Editing an antibody Fv against a Rhodococcus MarR regulator

The target is a MarR family transcriptional regulator from Rhodococcus: MTDSEAAHVWREMRALMLEKHDTRRAVAEATGMSFLRAKLLTKLLAADRTVTELADILASDAPYVSLNIRELEKRELVIRTEDPDDRRRRIIGLTDAGRRLAEKARAIADAPPPDFTTVSAHDLAQLRRILQLP

The starting Fv and initial reference, numbered sequentially along VH and along VL: VH: QVQLVQSGAEVKKPGASVKVSCKASGYTFTDFTMHWVRQAPGQGLEWMGRITKNDGSTKYAPRLQDRVTMTRDTSTSTVYMELSSLRSEDTAVYYCARSHSFSLNYWGQGTTVTVSS VL: DVVMTQSPLSLPVTLGQPASISCKSSQSLLDDDGDLQLNWFQQRPGQSPRRLIYEGSDRTSGVPDRFSGSGSGTDFTLKISRVEAEDVGVYYCMQSLQAPYTFGQGTRLEIK

A model of the two together, with the target as the first chain:
């Protein structure tokens, strides 16, 4: 039977993350931008990156990422600089304002659903073990 | 409200040096690159160089490379441009300008430097 | 160095009429991200330059929509749809593709 207890649990986990507690709308509302743009900001928290690197990280195409980076730059949330070794290559980094918005977006995305707040420490430890989480 | 406030006018003799300051406010100083552009009387604009936001590294126009030095003090949000071995043709208004999208979107009020014997 | 050539150098215009300023670069101003590194500035008498247009056609916030930039590759145009008295001044194009950044010679716009 393909609709086993495992399949049911998996289906309900997807619903929890994507339907019942979909943080993407909350991120967009809190940051005043599309979820993609907010996600681009969050990927810049760890390092400055090129458009190609961001496209790879987001599994998106480079022209679409470039368009969104241009909009973020208009809002002074990111800035592009020359690569010192390749004058035509552009490196994208956060401004101070962009970092604050990226941190806000990440905090919302990392906030667990209310149902998680009632789970005991013992059960959370079991979930980590079962799912092999670090 | 971004503001770039430059030091006052200078009168110098040939062979001297001048150091012009540009104090930035209204934004995080280390987020944006600062440029210097000058304009001789009745003439067009000449880019002199820039000091980068990240590490303060500089790039200068080749014509001025031997005589210009740009520095910054991040604790006071101030950029400095020093031009040495002044000649009469260095008489100009000197502007600092902040870049955005590789363009110069905010400009200081200008500092007049007059080089005369 | 990239050479920027403006024409005309002097542009007398009747109030309320359109104006057009040409700028040509010695090489393409398209960067690796597909952005056009061409900028337009206005310098009113006795004032610092003010950015009007960046990336070829993007208008700076607060610049009236009677100003528009267009062009591709090496040929660029700034248009003023209806010239007003406050538009008197000198207009410069500038390439920002590579250092040293270079300006056109300037176009002096006057009301005749």
């Amino acid at each position: 039977m393909t609709d086993s207890e495992a399949a049911h649990v998996w289906r309900e986990m997807r619903a929890l993350m994507l339907e019942k507690h979909d943080t993407r709308r909350a991120v967009a509302e809190a940051t005043g931008m599309s979820f993609l743009r907010a996600k681009l900001l969050t990927k810049l928290l760890a390092a400055d990156r090129t458009v190609t690197e961001l496209a790879d990280i987001l599994a998106s195409d480079a022209p679409y990422v470039s368009l969104n980076i241009r909009e973020l730059e208009k809002r002074e949330l990111v800035i592009r600089t020359e690569d010192p070794d390749d004058r035509r290559r552009r490196i994208i980094g956060l401004t101070d304002a962009g970092r604050r918005l990226a941190e806000k977006a990440r905090a919302i995305a990392d906030a667990p659903p209310p149902d998680f707040t009632t789970v005991s420490a013992h059960d959370l430890a079991q979930l980590r073990r079962i799912l092999q989480l670090p | 409200q971004v503001q770039l406030v430059q030091s006052g006018a200078e009168v110098k003799k040939p062979g001297a040096s001048v150091k012009v300051s540009c104090k930035a406010s209204g934004y995080t100083f280390t987020d944006f690159t600062m440029h210097w552009v000058r304009q001789a009387p009745g003439q067009g604009l000449e880019w002199m160089g820039r000091i980068t936001k990240n590490d303060g590294s500089t790039k200068y126009a080749p014509r001025l490379q031997d005589r210009v030095t740009m520095t910054r003090d991040t604790s006071t949000s101030t950029v400095y441009m020093e031009l040495s071995s002044l000649r009469s043709e260095d008489t100009a208004v000197y502007y600092c300008a902040r870049s955005h999208s590789f363009s110069l979107n905010y400009w200081g009020q200008g500092t007049t430097v007059t080089v005369s014997s | 160095d990239v050479v920027m050539t403006q024409s005309p150098l002097s542009l007398p215009v009747t109030l309320g009429q359109p104006a057009s300023i040409s700028c040509k670069s010695s090489q393409s101003l398209l960067d690796d991200d597909g952005d056009l590194q061409l900028n337009w500035f206005q310098q009113r008498p006795g004032q610092s330059p003010r950015r009007l247009i960046y990336e070829g056609s993007d208008r700076t916030s607060g610049v009236p929509d009677r100003f528009s930039g267009s062009g591709s590759g090496t040929d660029f145009t700034l248009k003023i749809s209806r010239v007003e008295a406050e538009d008197v001044g000198v207009y410069y194009c500038m390439q920002s593709l590579q250092a040293p950044y270079t300006f056109g010679q300037g176009t002096r716009l006057e009301i005749k």

All structures and binding outcomes here are computed predictions, not assay measurements.

The first candidate changes VH Phe102 to Tyr and VL Asp58 to Trp. The phenylalanine, in CDR-H3, rests against target Arg80, Thr81 and Arg90, while the CDR-L2 aspartate forms salt bridges with target Arg70 and Lys74. When the pair is modeled, the complex is greatly destabilized. No reliable binding geometry emerges, so contacts cannot apportion the blame.

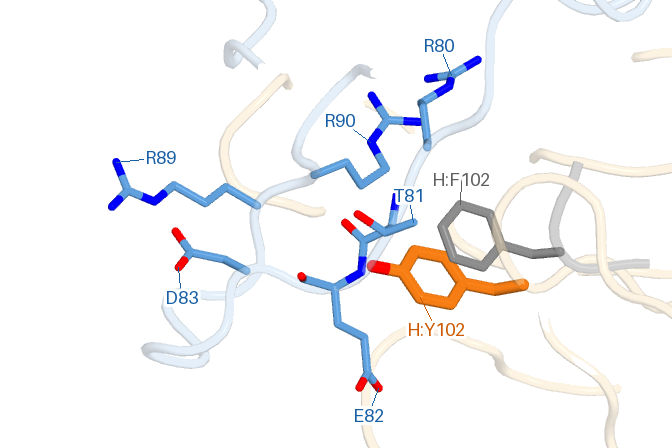
VH Phe102 to Tyr near target Arg80, Thr81, Glu82 and Arg90, with the old side chain gray, the new one orange and target residues blue. Dashes in these pictures mark polar contacts in a single prediction; the description keeps to bonds found in a majority of the models.

The next candidate changes VH Phe102 to Asp and VL Leu97, a CDR-L3 residue grazing target Arg90, to Trp. It is predicted to bind far less strongly than the reference. Its placement is uncertain, though repulsion from target Glu82 or crowding by the indole could contribute.

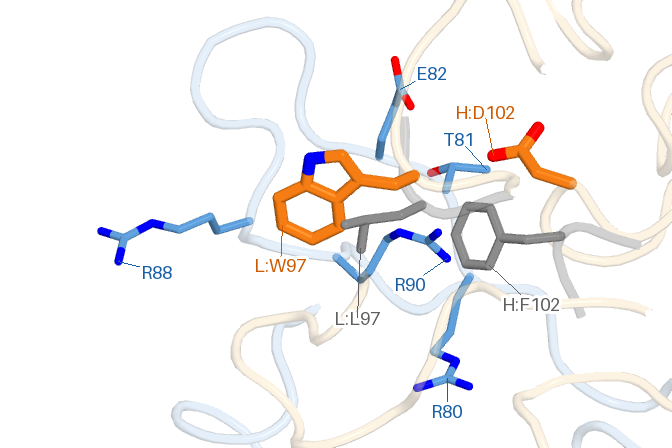
VH Phe102 to Asp and VL Leu97 to Trp, with target Arg80, Glu82, Arg88 and Arg90.

VL Asp31 to Thr, in CDR-L1, and VL Asp58 to Tyr replace acids paired with target Arg90 and with target Arg70 and Lys74, respectively. Relative to the reference, predicted binding is about unchanged. The threonine lies against Arg90, and the tyrosine contacts and hydrogen-bonds to Arg70, perhaps offsetting the lost salt bridges. Neither edit is kept.

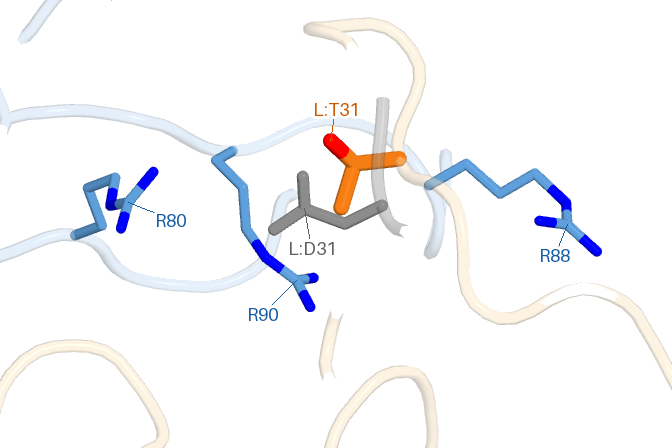
VL Asp31 to Thr, with target Arg80, Arg88 and Arg90.

VH Lys53 to Tyr alters a CDR-H2 residue lying on target Ile79 and Thr81, and VL Tyr54 to Trp alters a framework residue brushing target Lys74. The complex is predicted to form about as readily, and the reference stands. The new tyrosine keeps both contacts. The tryptophan settles against Lys74, which loses its salt bridge to VL Asp58, possibly an even trade.

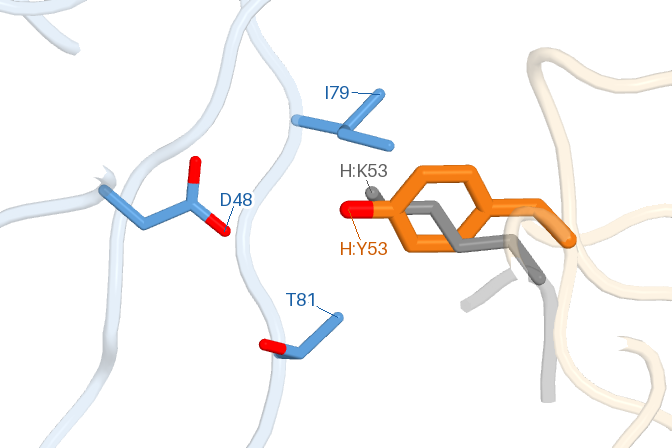
VH Lys53 to Tyr, with target Asp48, Ile79 and Thr81.

VH Arg98 to Met comes with VL Asp33 to Ser. The CDR-H3 arginine pairs with target Glu76; the CDR-L1 aspartate pairs with target Arg80 and hydrogen-bonds through its backbone to target Ser66. Modeled together, the edits strongly destabilize the complex. No dependable structure results, but removing two complementary charges is a plausible cause.

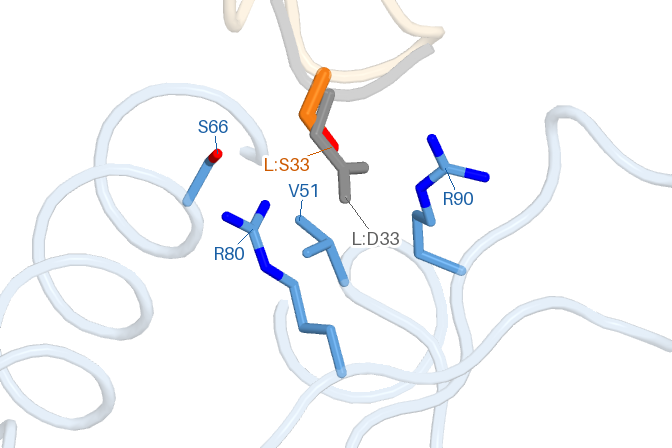
VL Asp33 to Ser, laid onto the reference pose, with target Val51, Ser66, Arg80 and Arg90.

VH Lys53 to Arg and VL Leu97 to Ile revisit the contact with target Ile79 and Thr81 and the faint one with target Arg90. This candidate is predicted to bind more strongly and becomes the reference. The new arginine stays on Ile79, the isoleucine skims target Arg87 and Arg90, and VH Phe102 reaches target Glu82. Two VL salt bridges disappear, however, so the contacts do not readily explain the gain.

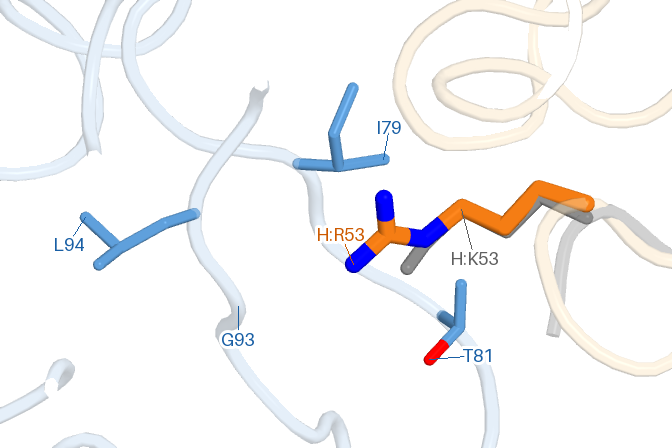
VH Lys53 to Arg, with target Ile79, Thr81, Gly93 and Leu94.

VH Phe102 to Ser, made alone, removes the ring lying across target Arg80, Thr81, Glu82 and Arg90. Predicted binding stays near that of the reference, and the edit is dropped. Serine hardly reaches the target, but the backbones of VH Ser101 and VL Ser96 gain hydrogen bonds to target Glu73 and Arg90, respectively, which may compensate.

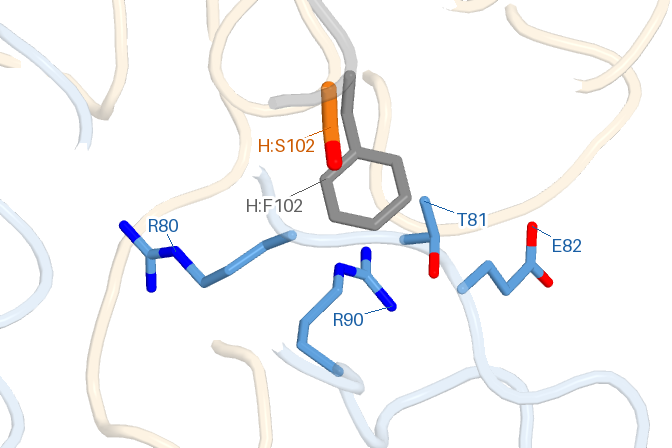
VH Phe102 to Ser, with target Arg80, Thr81, Glu82 and Arg90.

VH Asp31 to Ala accompanies VH Ser101 to Arg. The CDR-H1 aspartate touches target Thr95 and Asp96, bonding to the latter's backbone, and the CDR-H3 serine hydrogen-bonds to target Glu73. Upon these edits, the complex is expected to form far less readily. Without a trustworthy pose, lost hydrogen bonds and arginine's bulk remain only possible explanations.

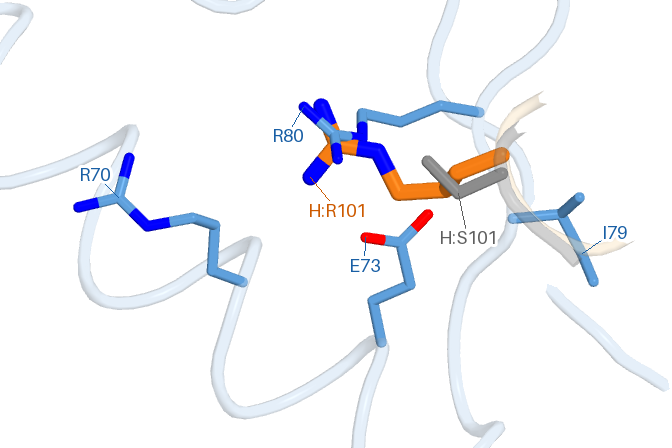
VH Ser101 to Arg, laid onto the reference pose, with target Arg70, Glu73, Ile79 and Arg80.

VL Ile97 to Glu puts an acid where isoleucine skims target Arg87 and Arg90. The modeled complex is essentially unaffected, and isoleucine stays. Glutamate makes only glancing contact with Arg90 and no salt bridge, which suggests that merely placing an opposite charge nearby adds little.

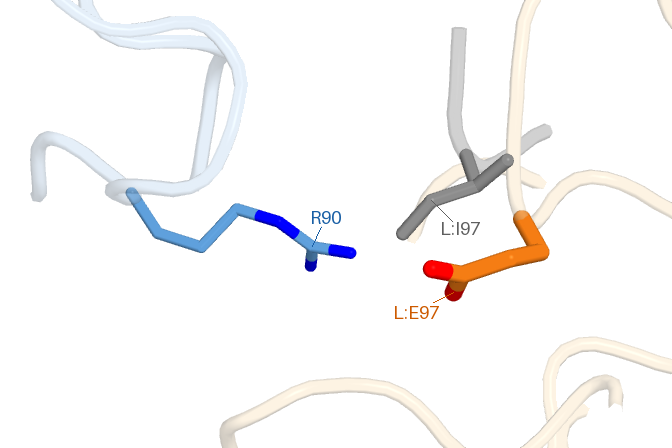
VL Ile97 to Glu, with target Arg90.

VH Arg53 to Gln and VH Phe102 to Gln replace side chains resting on target Ile79 and on the target's Arg80 to Glu82 stretch and Arg90. The candidate is predicted to bind less strongly than the reference. VH Gln53 has no stable partner, and VH Gln102 holds only Arg90, with a hydrogen bond. Since serine is tolerated at 102, the lost Ile79 contact may matter, although that edit is not isolated.

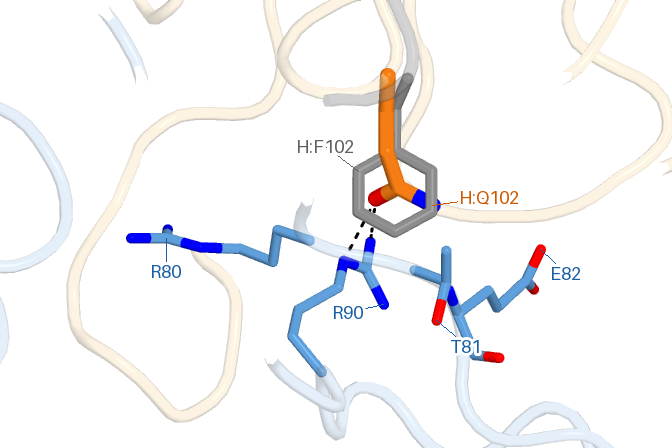
VH Phe102 to Gln, with target Arg80, Thr81, Glu82 and Arg90.

VL Ser96 to Gly removes a CDR-L3 side chain in marginal contact with target Arg90. Predicted binding improves, and this candidate becomes the reference. The backbones of VL Gly96 and Ile97 now hydrogen-bond to Arg90, VL Tyr101 bonds to target Glu82, and VL Glu55 leans on target Arg70. Glycine's conformational freedom probably lets the loop present its carbonyls to Arg90.

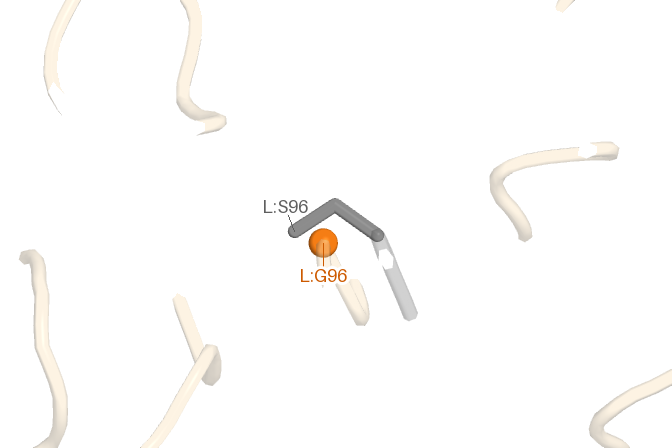
VL Ser96 to Gly, with no target residue close enough to be drawn.

VL Asp58 to Trp now appears alone, replacing an acid currently paired with target Lys74. Upon this edit, the complex is predicted to form less readily. The indole lies on target Arg70, while VL Glu55 loses its packing there. Tryptophan may fail to repay the lost charge because it does not make the hydrogen bond seen with tyrosine.

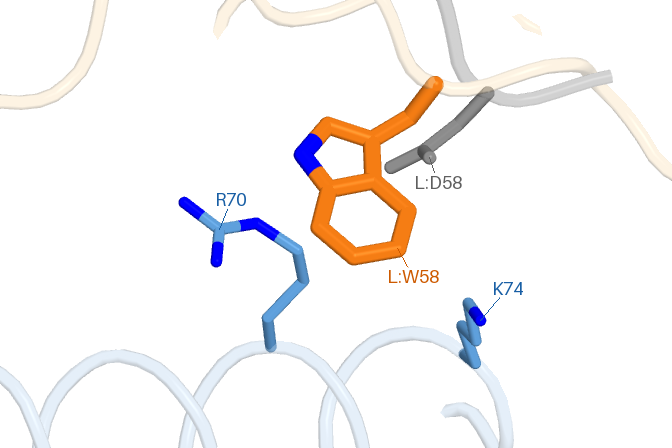
VL Asp58 to Trp, with target Arg70 and Lys74.

VH Phe102 to Tyr returns with VL Asp31 to Gly. The ring covers target Arg80, Thr81, Glu82 and Arg90, and the aspartate pairs with both arginines. When these edits are modeled, the complex is destabilized. Tyrosine bonds to the Thr81 backbone but leaves Arg80, glycine only grazes target Arg88, and VL Asp35 loses its bridge to target Arg70. Reduced charge pairing is a likely cost, though either edit could be responsible.

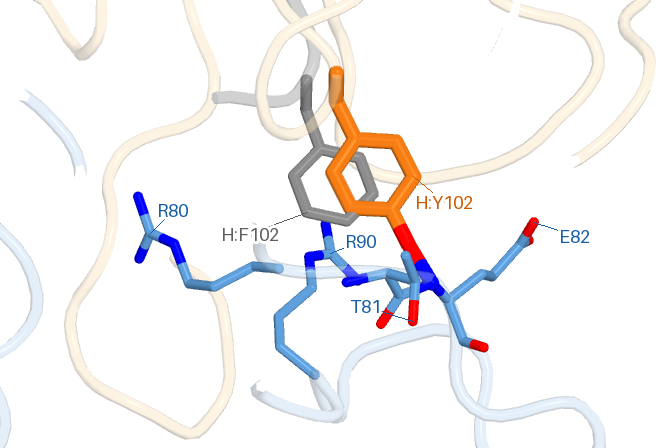
VH Phe102 to Tyr, with target Arg80, Thr81, Glu82 and Arg90.

VH Arg50 to Lys changes a CDR-H2 residue that now lacks a steady partner, and VL Gln37 to Ser shortens a CDR-L1 residue brushing target Arg80 and Arg90. The candidate is predicted to bind more strongly, and both edits are kept. Lysine forms a salt bridge with target Glu82, and serine hydrogen-bonds to Arg90, which gives up its CDR-L3 backbone bonds. Either shorter side chain may fit its partner better.

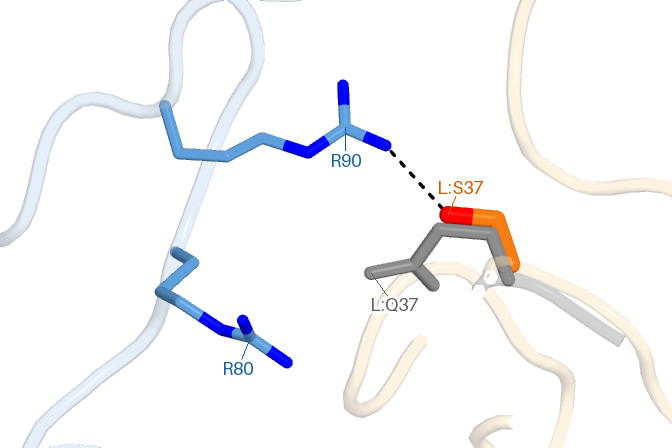
VL Gln37 to Ser, with target Arg80 and Arg90.

This last candidate is the best overall, carrying VH Lys50 and Arg53 with VL Ser37, Gly96 and Ile97. It is predicted to bind far better than the start, with moderate confidence in the modeled interface.

Its sequence: VH: QVQLVQSGAEVKKPGASVKVSCKASGYTFTDFTMHWVRQAPGQGLEWMGKITRNDGSTKYAPRLQDRVTMTRDTSTSTVYMELSSLRSEDTAVYYCARSHSFSLNYWGQGTTVTVSS VL: DVVMTQSPLSLPVTLGQPASISCKSSQSLLDDDGDLSLNWFQQRPGQSPRRLIYEGSDRTSGVPDRFSGSGSGTDFTLKISRVEAEDVGVYYCMQGIQAPYTFGQGTRLEIK

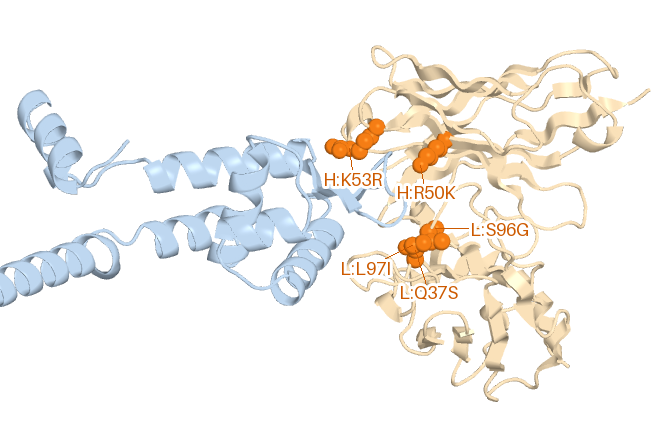
The final complex, with the target pale blue, the binder pale orange and side chains that differ from the start as orange spheres.

For this target, the predictions favor matching charge patch by patch. The acids VL Asp31, Asp35 and Glu55 meet the target's basic cluster of Arg70, Arg80 and Arg90, while VH Lys50 and Arg98 meet target Glu82 and Glu76. Hydrogen-bonding residues at VH 31 and 101 address target Asp96 and Glu73, and a long side chain at VH 53 covers target Ile79. Near target Arg90, small residues are favored: glycine at VL 96, the only gain traced to a single edit, and possibly serine at VL 37. VH Phe102 makes broad contact, yet serine does about as well.

The predictions disfavor tryptophan at VL 58. On the weaker evidence of paired edits, they also caution against Asp, Gln or Tyr at VH 102, glycine at VL 31, tryptophan at VL 97, alanine at VH 31 with arginine at VH 101, and neutralizing VH Arg98 and VL Asp33 together.